Mutating a minibinder against a Brevibacillus ABM domain-containing protein

The target is an ABM domain-containing protein from Brevibacillus: MFVKVYKYRIKPDREQEYLEIQKAAESIYERFVDKQSVHLKSKEDDSTWMEIHWYKDEPTYDQAVQLINEQEELQQLYREFMDILVSEENVLEENYLQVLRFVRFIHRE

The starting binder, which is the first parent: GKTVSLSWKAQRTLFYFREEKKALIEKVRKEIGGKDEKLIEELKKEFKKESRQLVEELKEEQRKEQ

Modelled complex:
Amino acid sequence: MFVKVYKYRIKPDREQEYLEIQKAAESIYERFVDKQSVHLKSKEDDSTWMEIHWYKDEPTYDQAVQLINEQEELQQLYREFMDILVSEENVLEENYLQVLRFVRFIHRE
Amino acid sequence: GKTVSLSWKAQRTLFYFREEKKALIEKVRKEIGGKDEKLIEELKKEFKKESRQLVEELKEEQRKEQ
């Protein structure tokens, strides 16, 4: 799997708006793009967040980027997201290939 | 060539390009008094084409950096 990681800071008192933006965006992506994601809030700094996205492959990620370019609703959400960032210059981005995956089950039924 | 996907920085460049073109369309719309929506739609189509060309240019620039 192709894994995209983002880390950034959002403006104080904008957390609820951030969550609504992310929920709306994921609701749209859910209809068109096969991916999983998590949004993590830092325990050390209330303004710091991390996103982790798992795509089947890099072309599937390209499909997600193309949706932003073609969907006015996603472009508007992206504008709103840019407005809540402390600094858009300081968004950390990292790419990974998933090499090993461990699945563990704790007793079911 | 390796396959290259758009980075955050490239996506941001594309975003600002689109914002600039939207502002230009609104300036034109105000100057013509909102009366020629066919012209406005033709401008939107041209800017969408330019946006796609910019995507390919940004991908090519990322390939050169790798």

Nothing here was measured in a lab; every structure and outcome is a computed prediction.

Suppose you could order a binder carrying W8D and Q11R. Is it predicted to bind better or worse than the parent?

Result: Worse, so the parent stays. The parent's W8, on its first helix, nestles among target Y6, Y78, F81, M82, L85, V91 and E93, while its Q11 hydrogen-bonds to target Y61. The mutant has no reliable pose. A small, charged aspartate probably suits that largely hydrophobic pocket poorly, though the two mutations cannot be separated here.

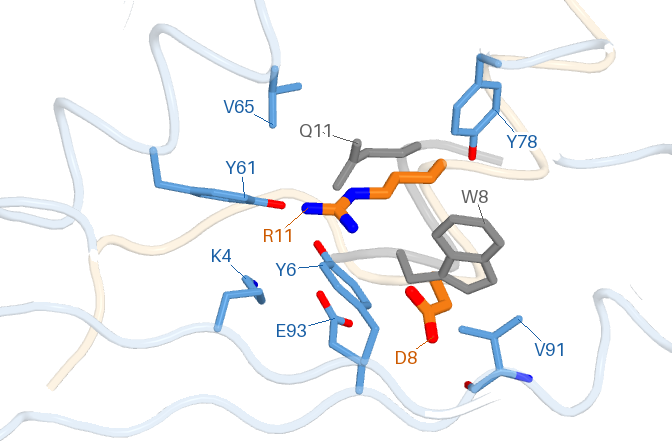
W8D and Q11R laid onto the parent's pose near target Y6, Y61 and Y78, with old side chains gray, new ones orange and target residues blue. Throughout, dashed lines are the polar contacts of just the one model drawn; only those that persist from model to model count as bonds in the text.

What do V4N, F15Y and E19K do to predicted affinity?

Result: They lower it and are dropped. Binder V4 only grazes target E58, F15 rests against target Y78 and R79, and E19 forms a salt bridge with that arginine. No dependable pose emerges, but a lysine facing R79 would plausibly turn attraction into repulsion.

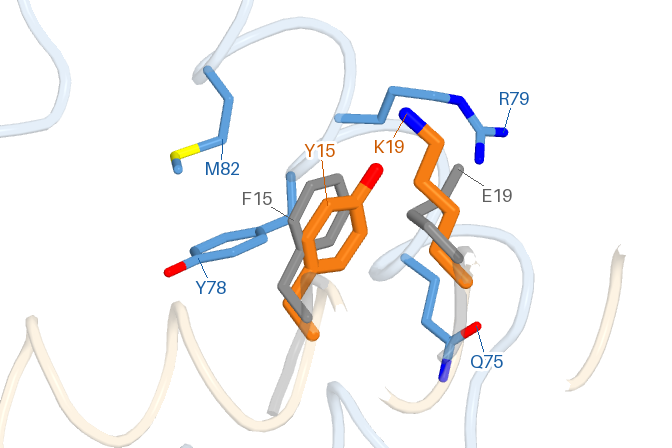
F15Y and E19K with target Q75, Y78, R79 and M82.

Imagine a mutant differing from the parent only by S5M and F15D. How would its affinity compare?

Result: Predicted affinity is lower, and the parent stands. Binder S5, in the loop before the first helix, hydrogen-bonds to target E58 through both backbone and side chain. Methionine lacks its hydroxyl, and aspartate lacks the ring that F15 lays against target Y78. With the mutant's placement uncertain, either loss could be responsible.

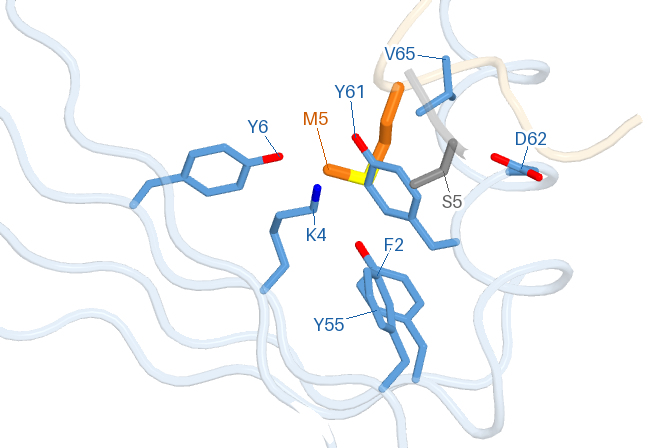
S5M laid onto the parent's pose near target K4, Y61 and D62.

Would a mutant with L14K and K22Y be expected to bind better or worse?

Result: Worse, and neither mutation is kept. The parent's L14 touches target N69, and its K22 pairs with target E72 and hydrogen-bonds to target Q75. The mutant swaps a nonpolar contact for a charge and gives up a salt bridge, but without a trustworthy pose the cause stays open.

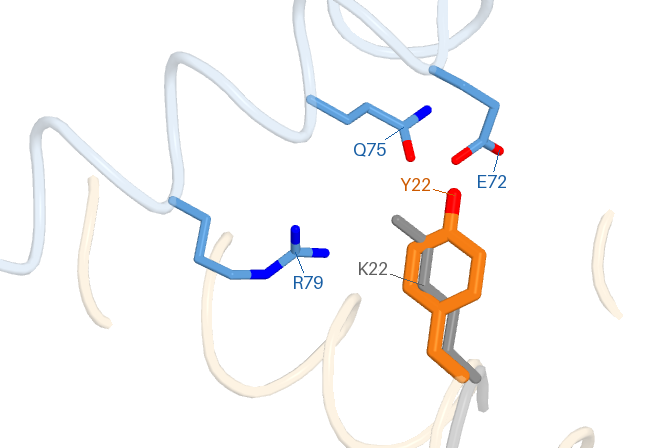
K22Y laid onto the parent's pose beside target E72, Q75 and R79.

How do R12A, Y16W and E19V affect predicted affinity?

Result: They reduce it, leaving the parent in place. Binder R12 lies against target M82 and E88 and forms salt bridges with target E88 and E89, while binder Y16 hydrogen-bonds to E88. The mutant, which cannot be placed confidently, removes both of those polar groups along with the charge facing target R79. The losses may add up.

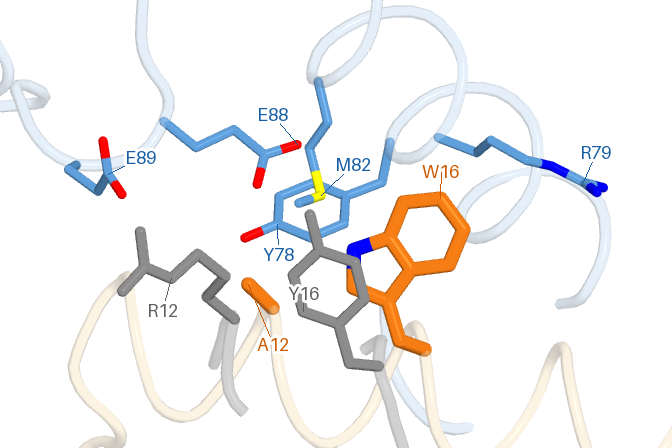
R12A and Y16W with target M82, E88 and E89.

Picture the parent with V4L, S7A and R12D. How does its affinity compare?

Result: It is predicted to be lower, so the mutant is set aside. Binder V4 and S7 scarcely reach the target. R12D is the likelier culprit, since it would put a negative charge beside target E88 and E89, although there is no firm pose to confirm this.

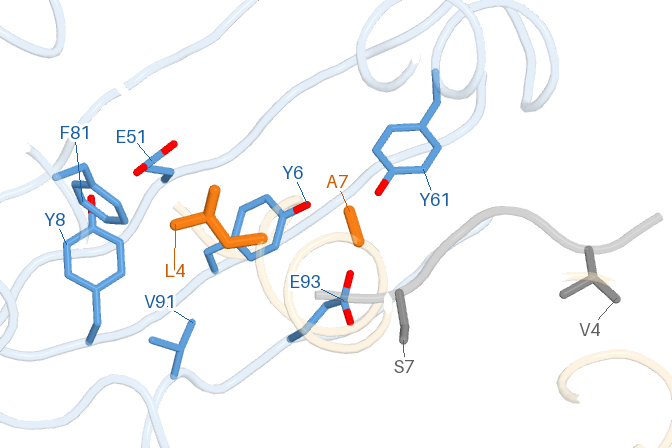
V4L and S7A laid onto the parent's pose near target Y6, Y61 and E93.

If you ordered the S5R, F15K and R18Q mutant, should you expect tighter or weaker binding?

Result: Weaker binding is predicted, and the parent remains. The mutant loses the serine hydroxyl at target E58, replaces a ring with a positive charge beside target R79, and shortens binder R18, which hydrogen-bonds to target N69. Its pose is unresolved, but positions 5 and 15 have now both changed in two weaker mutants.

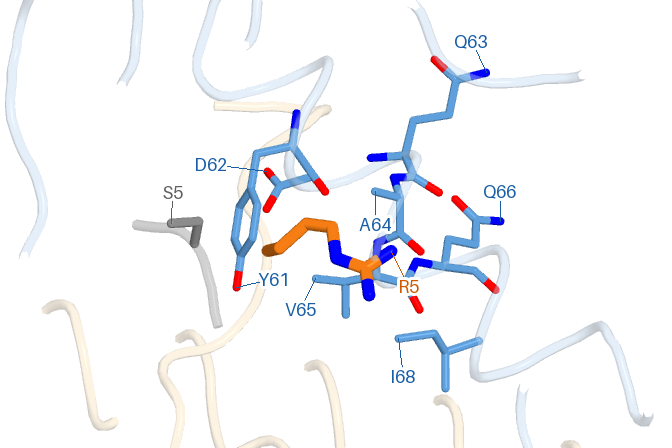
S5R laid onto the parent's pose near target Y61, D62 and V65.

What happens to predicted affinity with R12A and F15Q?

Result: It falls, and both are discarded. In the parent, R12 and F15 together cover target Y78, R79, M82 and E88. Alanine is tiny and glutamine is polar and flexible, so they probably cover this surface less well. No reliable pose is available to show it.

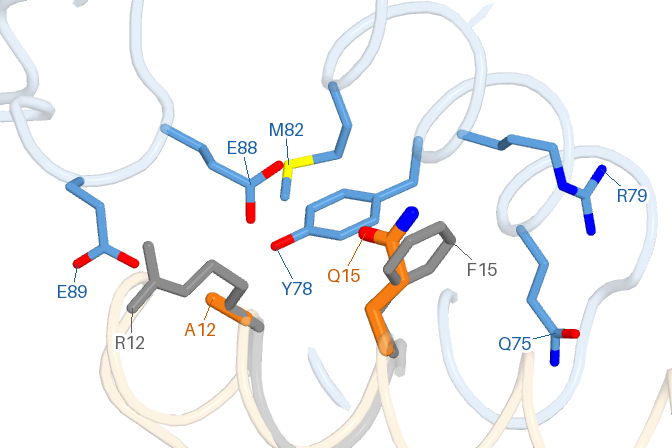
R12A and F15Q laid onto the parent's pose near target Y78, R79, M82 and E88.

Consider a mutant with just F15Y, E19G and K59Y. How would its affinity compare with the parent's?

Result: It comes out lower in the prediction and is not adopted. Tyrosine preserves the ring at binder position 15, and binder K59 hardly meets target D62. The pose is uncertain, but E19G is a reasonable suspect: glycine removes the salt bridge to target R79 and tends to destabilize helices.

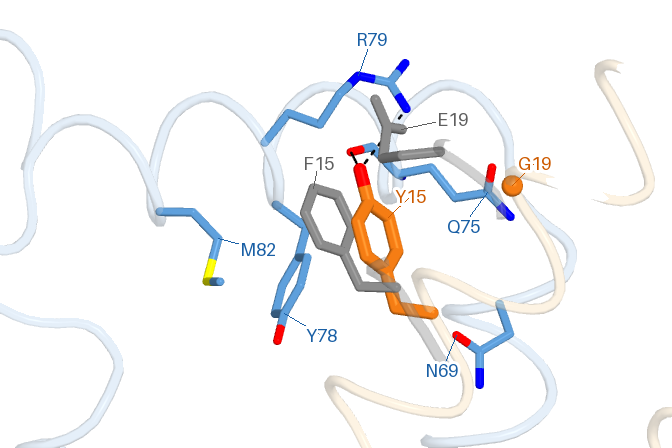
F15Y and E19G with target Q75, Y78 and R79.

Is a binder with V4Q, R12A and Y16G predicted to bind better or worse?

Result: Worse; the parent is unchanged. Binder R12 and Y16 both reach target M82 and E88 from neighboring helical turns. Stripping both side chains likely leaves that patch bare, though the mutant has no convincing pose to inspect.

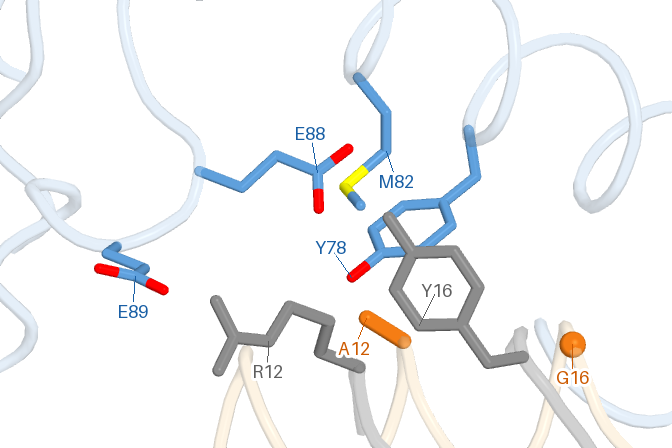
R12A and Y16G with target M82, E88 and E89.

What do F15Y, Y16R and K22Y do to predicted affinity?

Result: Nothing meaningful, so the parent is retained. Binder Y15 keeps the contacts with target Y78 and R79 and adds M82. Binder R16 trades a hydrogen bond to target E88 for a salt bridge but leaves M82. Binder Y22 loses the pairing with target E72 while still hydrogen-bonding to Q75. Gains and losses may cancel. F15Y and K22Y are tolerated here, which casts suspicion on their earlier companions, including E19K, E19G and L14K.

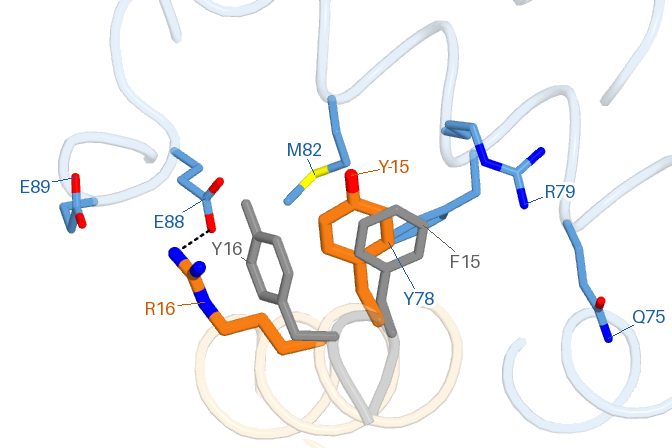
F15Y and Y16R with target Y78, R79, M82 and E88.

Imagine the parent altered only by Q11R and K22L. How would its affinity compare?

Result: Predicted affinity is higher, and this mutant becomes the parent. Where binder Q11 hydrogen-bonded to target Y61, the longer R11 bonds to target Y6 and Y78. Binder L22 rests on target Q75, giving up the salt bridge to E72 but also removing a positive charge near target R79. Binder F15 gains contact with Q75, while L14 and R18 loosen their hold on target N69. Either mutation could explain the gain, and W8D now looks the likelier problem in the first mutant.

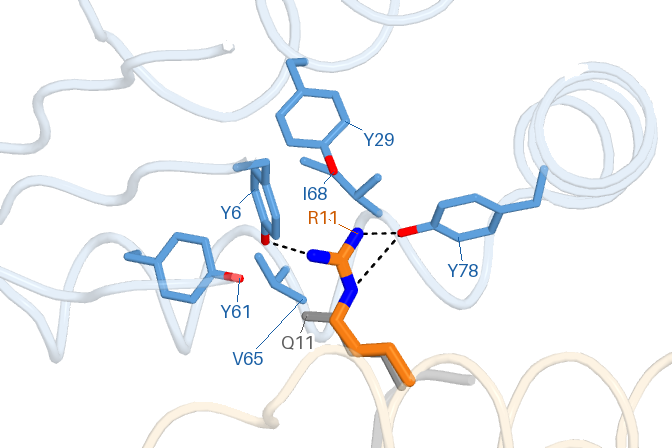
Q11R with target Y6, Y61, V65 and Y78.

Would you expect a mutant with S5T, E19K and R52H to bind better or worse than this parent?

Result: Far worse, by prediction, so it is dropped. Threonine keeps a hydroxyl for target E58 but adds a branch. E19K again sets a positive charge against target R79, and R52H, on the binder's second helix, likely forfeits a salt bridge to target E70. No credible pose remains. Every mutant that replaces binder E19 has been predicted weaker, though none changes it alone.

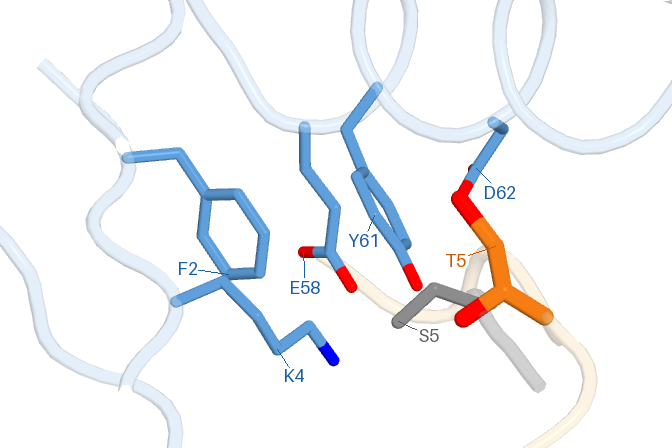
S5T with target K4, E58 and Y61.

What effect do S7D, R18Q and S51W have on predicted affinity?

Result: They raise it, and all three pass to the new parent. Binder S51 had no steady contact, whereas W51 spreads across target V65, Q66 and N69. Binder Q18 still touches target Q75 but leaves N69, and binder D7 only brushes target K4 and E93. Elsewhere, binder K48 gains a backbone hydrogen bond with target N69, and binder R52 loses its salt bridge. The surface covered by tryptophan is the most visible explanation, though it is not tested alone.

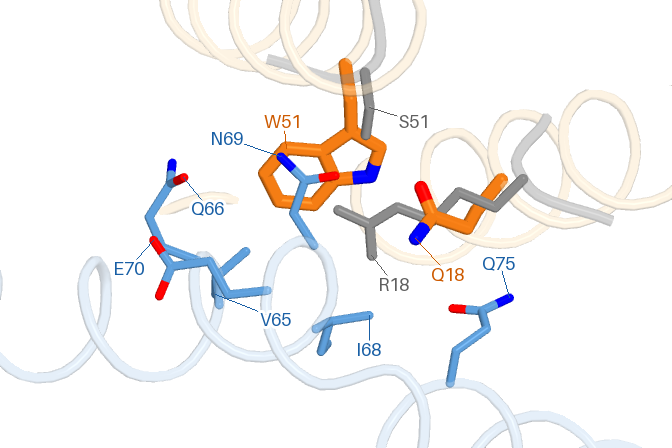
R18Q and S51W with target V65, Q66, N69 and Q75.

Take a mutant that differs from this parent by L6Q, W8F and F15D. How would its affinity compare?

Result: Predicted affinity is far lower, and the parent stays. Binder L6 hydrogen-bonds to target K4 and Y61 through its backbone, which glutamine could in principle still do. Phenylalanine is smaller than W8 and lacks the ring NH to bond with target E88's backbone. Aspartate removes the ring lying on target Y78, R79 and M82. The pose is no longer dependable, plausibly because both aromatic anchors are disturbed.

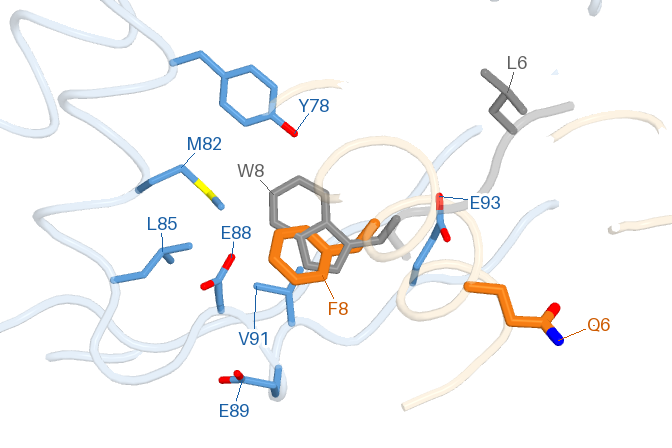
W8F and L6Q laid onto the parent's pose near target Y78, M82, E88 and V91.

Is a mutant with T3N, R12I and L22N predicted to bind better or worse than the parent?

Result: Better, and it takes over as parent. Binder N22 hydrogen-bonds to target Q75, which L22 had come to touch only lightly. Binder N3 loses its contact with target E58, and binder I12 stays against target E88 without arginine's salt bridge. Binder W8 regains target Y6, and binder R11 meets target V65. These mixed changes do not fully explain the gain, but they show that position 12 can do without a positive charge.

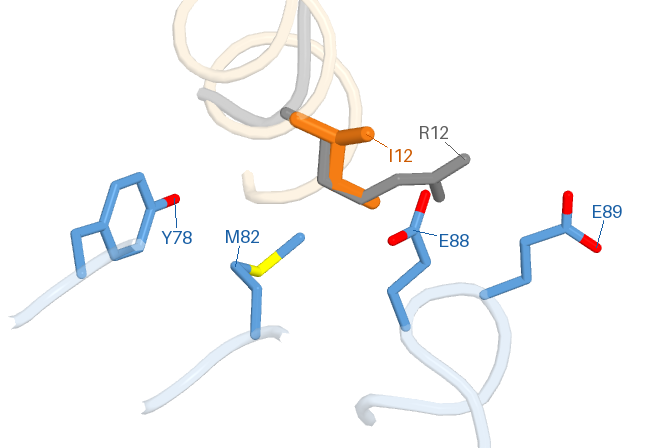
R12I with target Y78, M82, E88 and E89.

That mutant is the best design overall, predicted to bind far better than the start. It carries T3N, S7D, Q11R, R12I, R18Q, K22N and S51W: GKNVSLDWKARITLFYFQEEKNALIEKVRKEIGGKDEKLIEELKKEFKKEWRQLVEELKEEQRKEQ

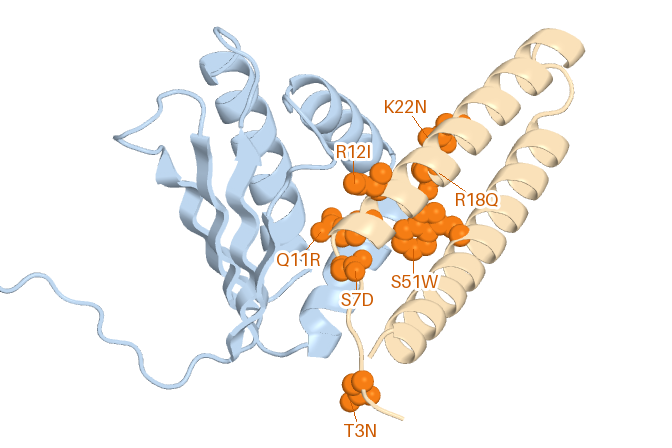
The whole final complex, with the target pale blue, the binder pale orange and side chains that differ from the start shown as orange spheres.

Because the mutations always come in groups, the lesson for each position is an inference. The predictions favor two aromatic anchors on the binder's first helix: tryptophan at 8, among target Y6, Y78, M82 and V91, and phenylalanine or tyrosine at 15, against target Y78 and R79. Around them, they favor serine at binder position 5 for target E58, arginine at 11 for target Y6, and glutamate at 19 for target R79. Facing target E88, the binder does well with a substantial side chain at 12, isoleucine or arginine, and a hydrogen-bond donor at 16. Position 22 is permissive, with asparagine offering a hydrogen bond to target Q75. On the second helix, tryptophan at 51 extends the interface over target V65, Q66 and N69.

The predictions argue against replacing binder S5, W8 or E19, putting a non-aromatic residue at 15, using alanine or aspartate at 12, or placing glycine at 16 or 19.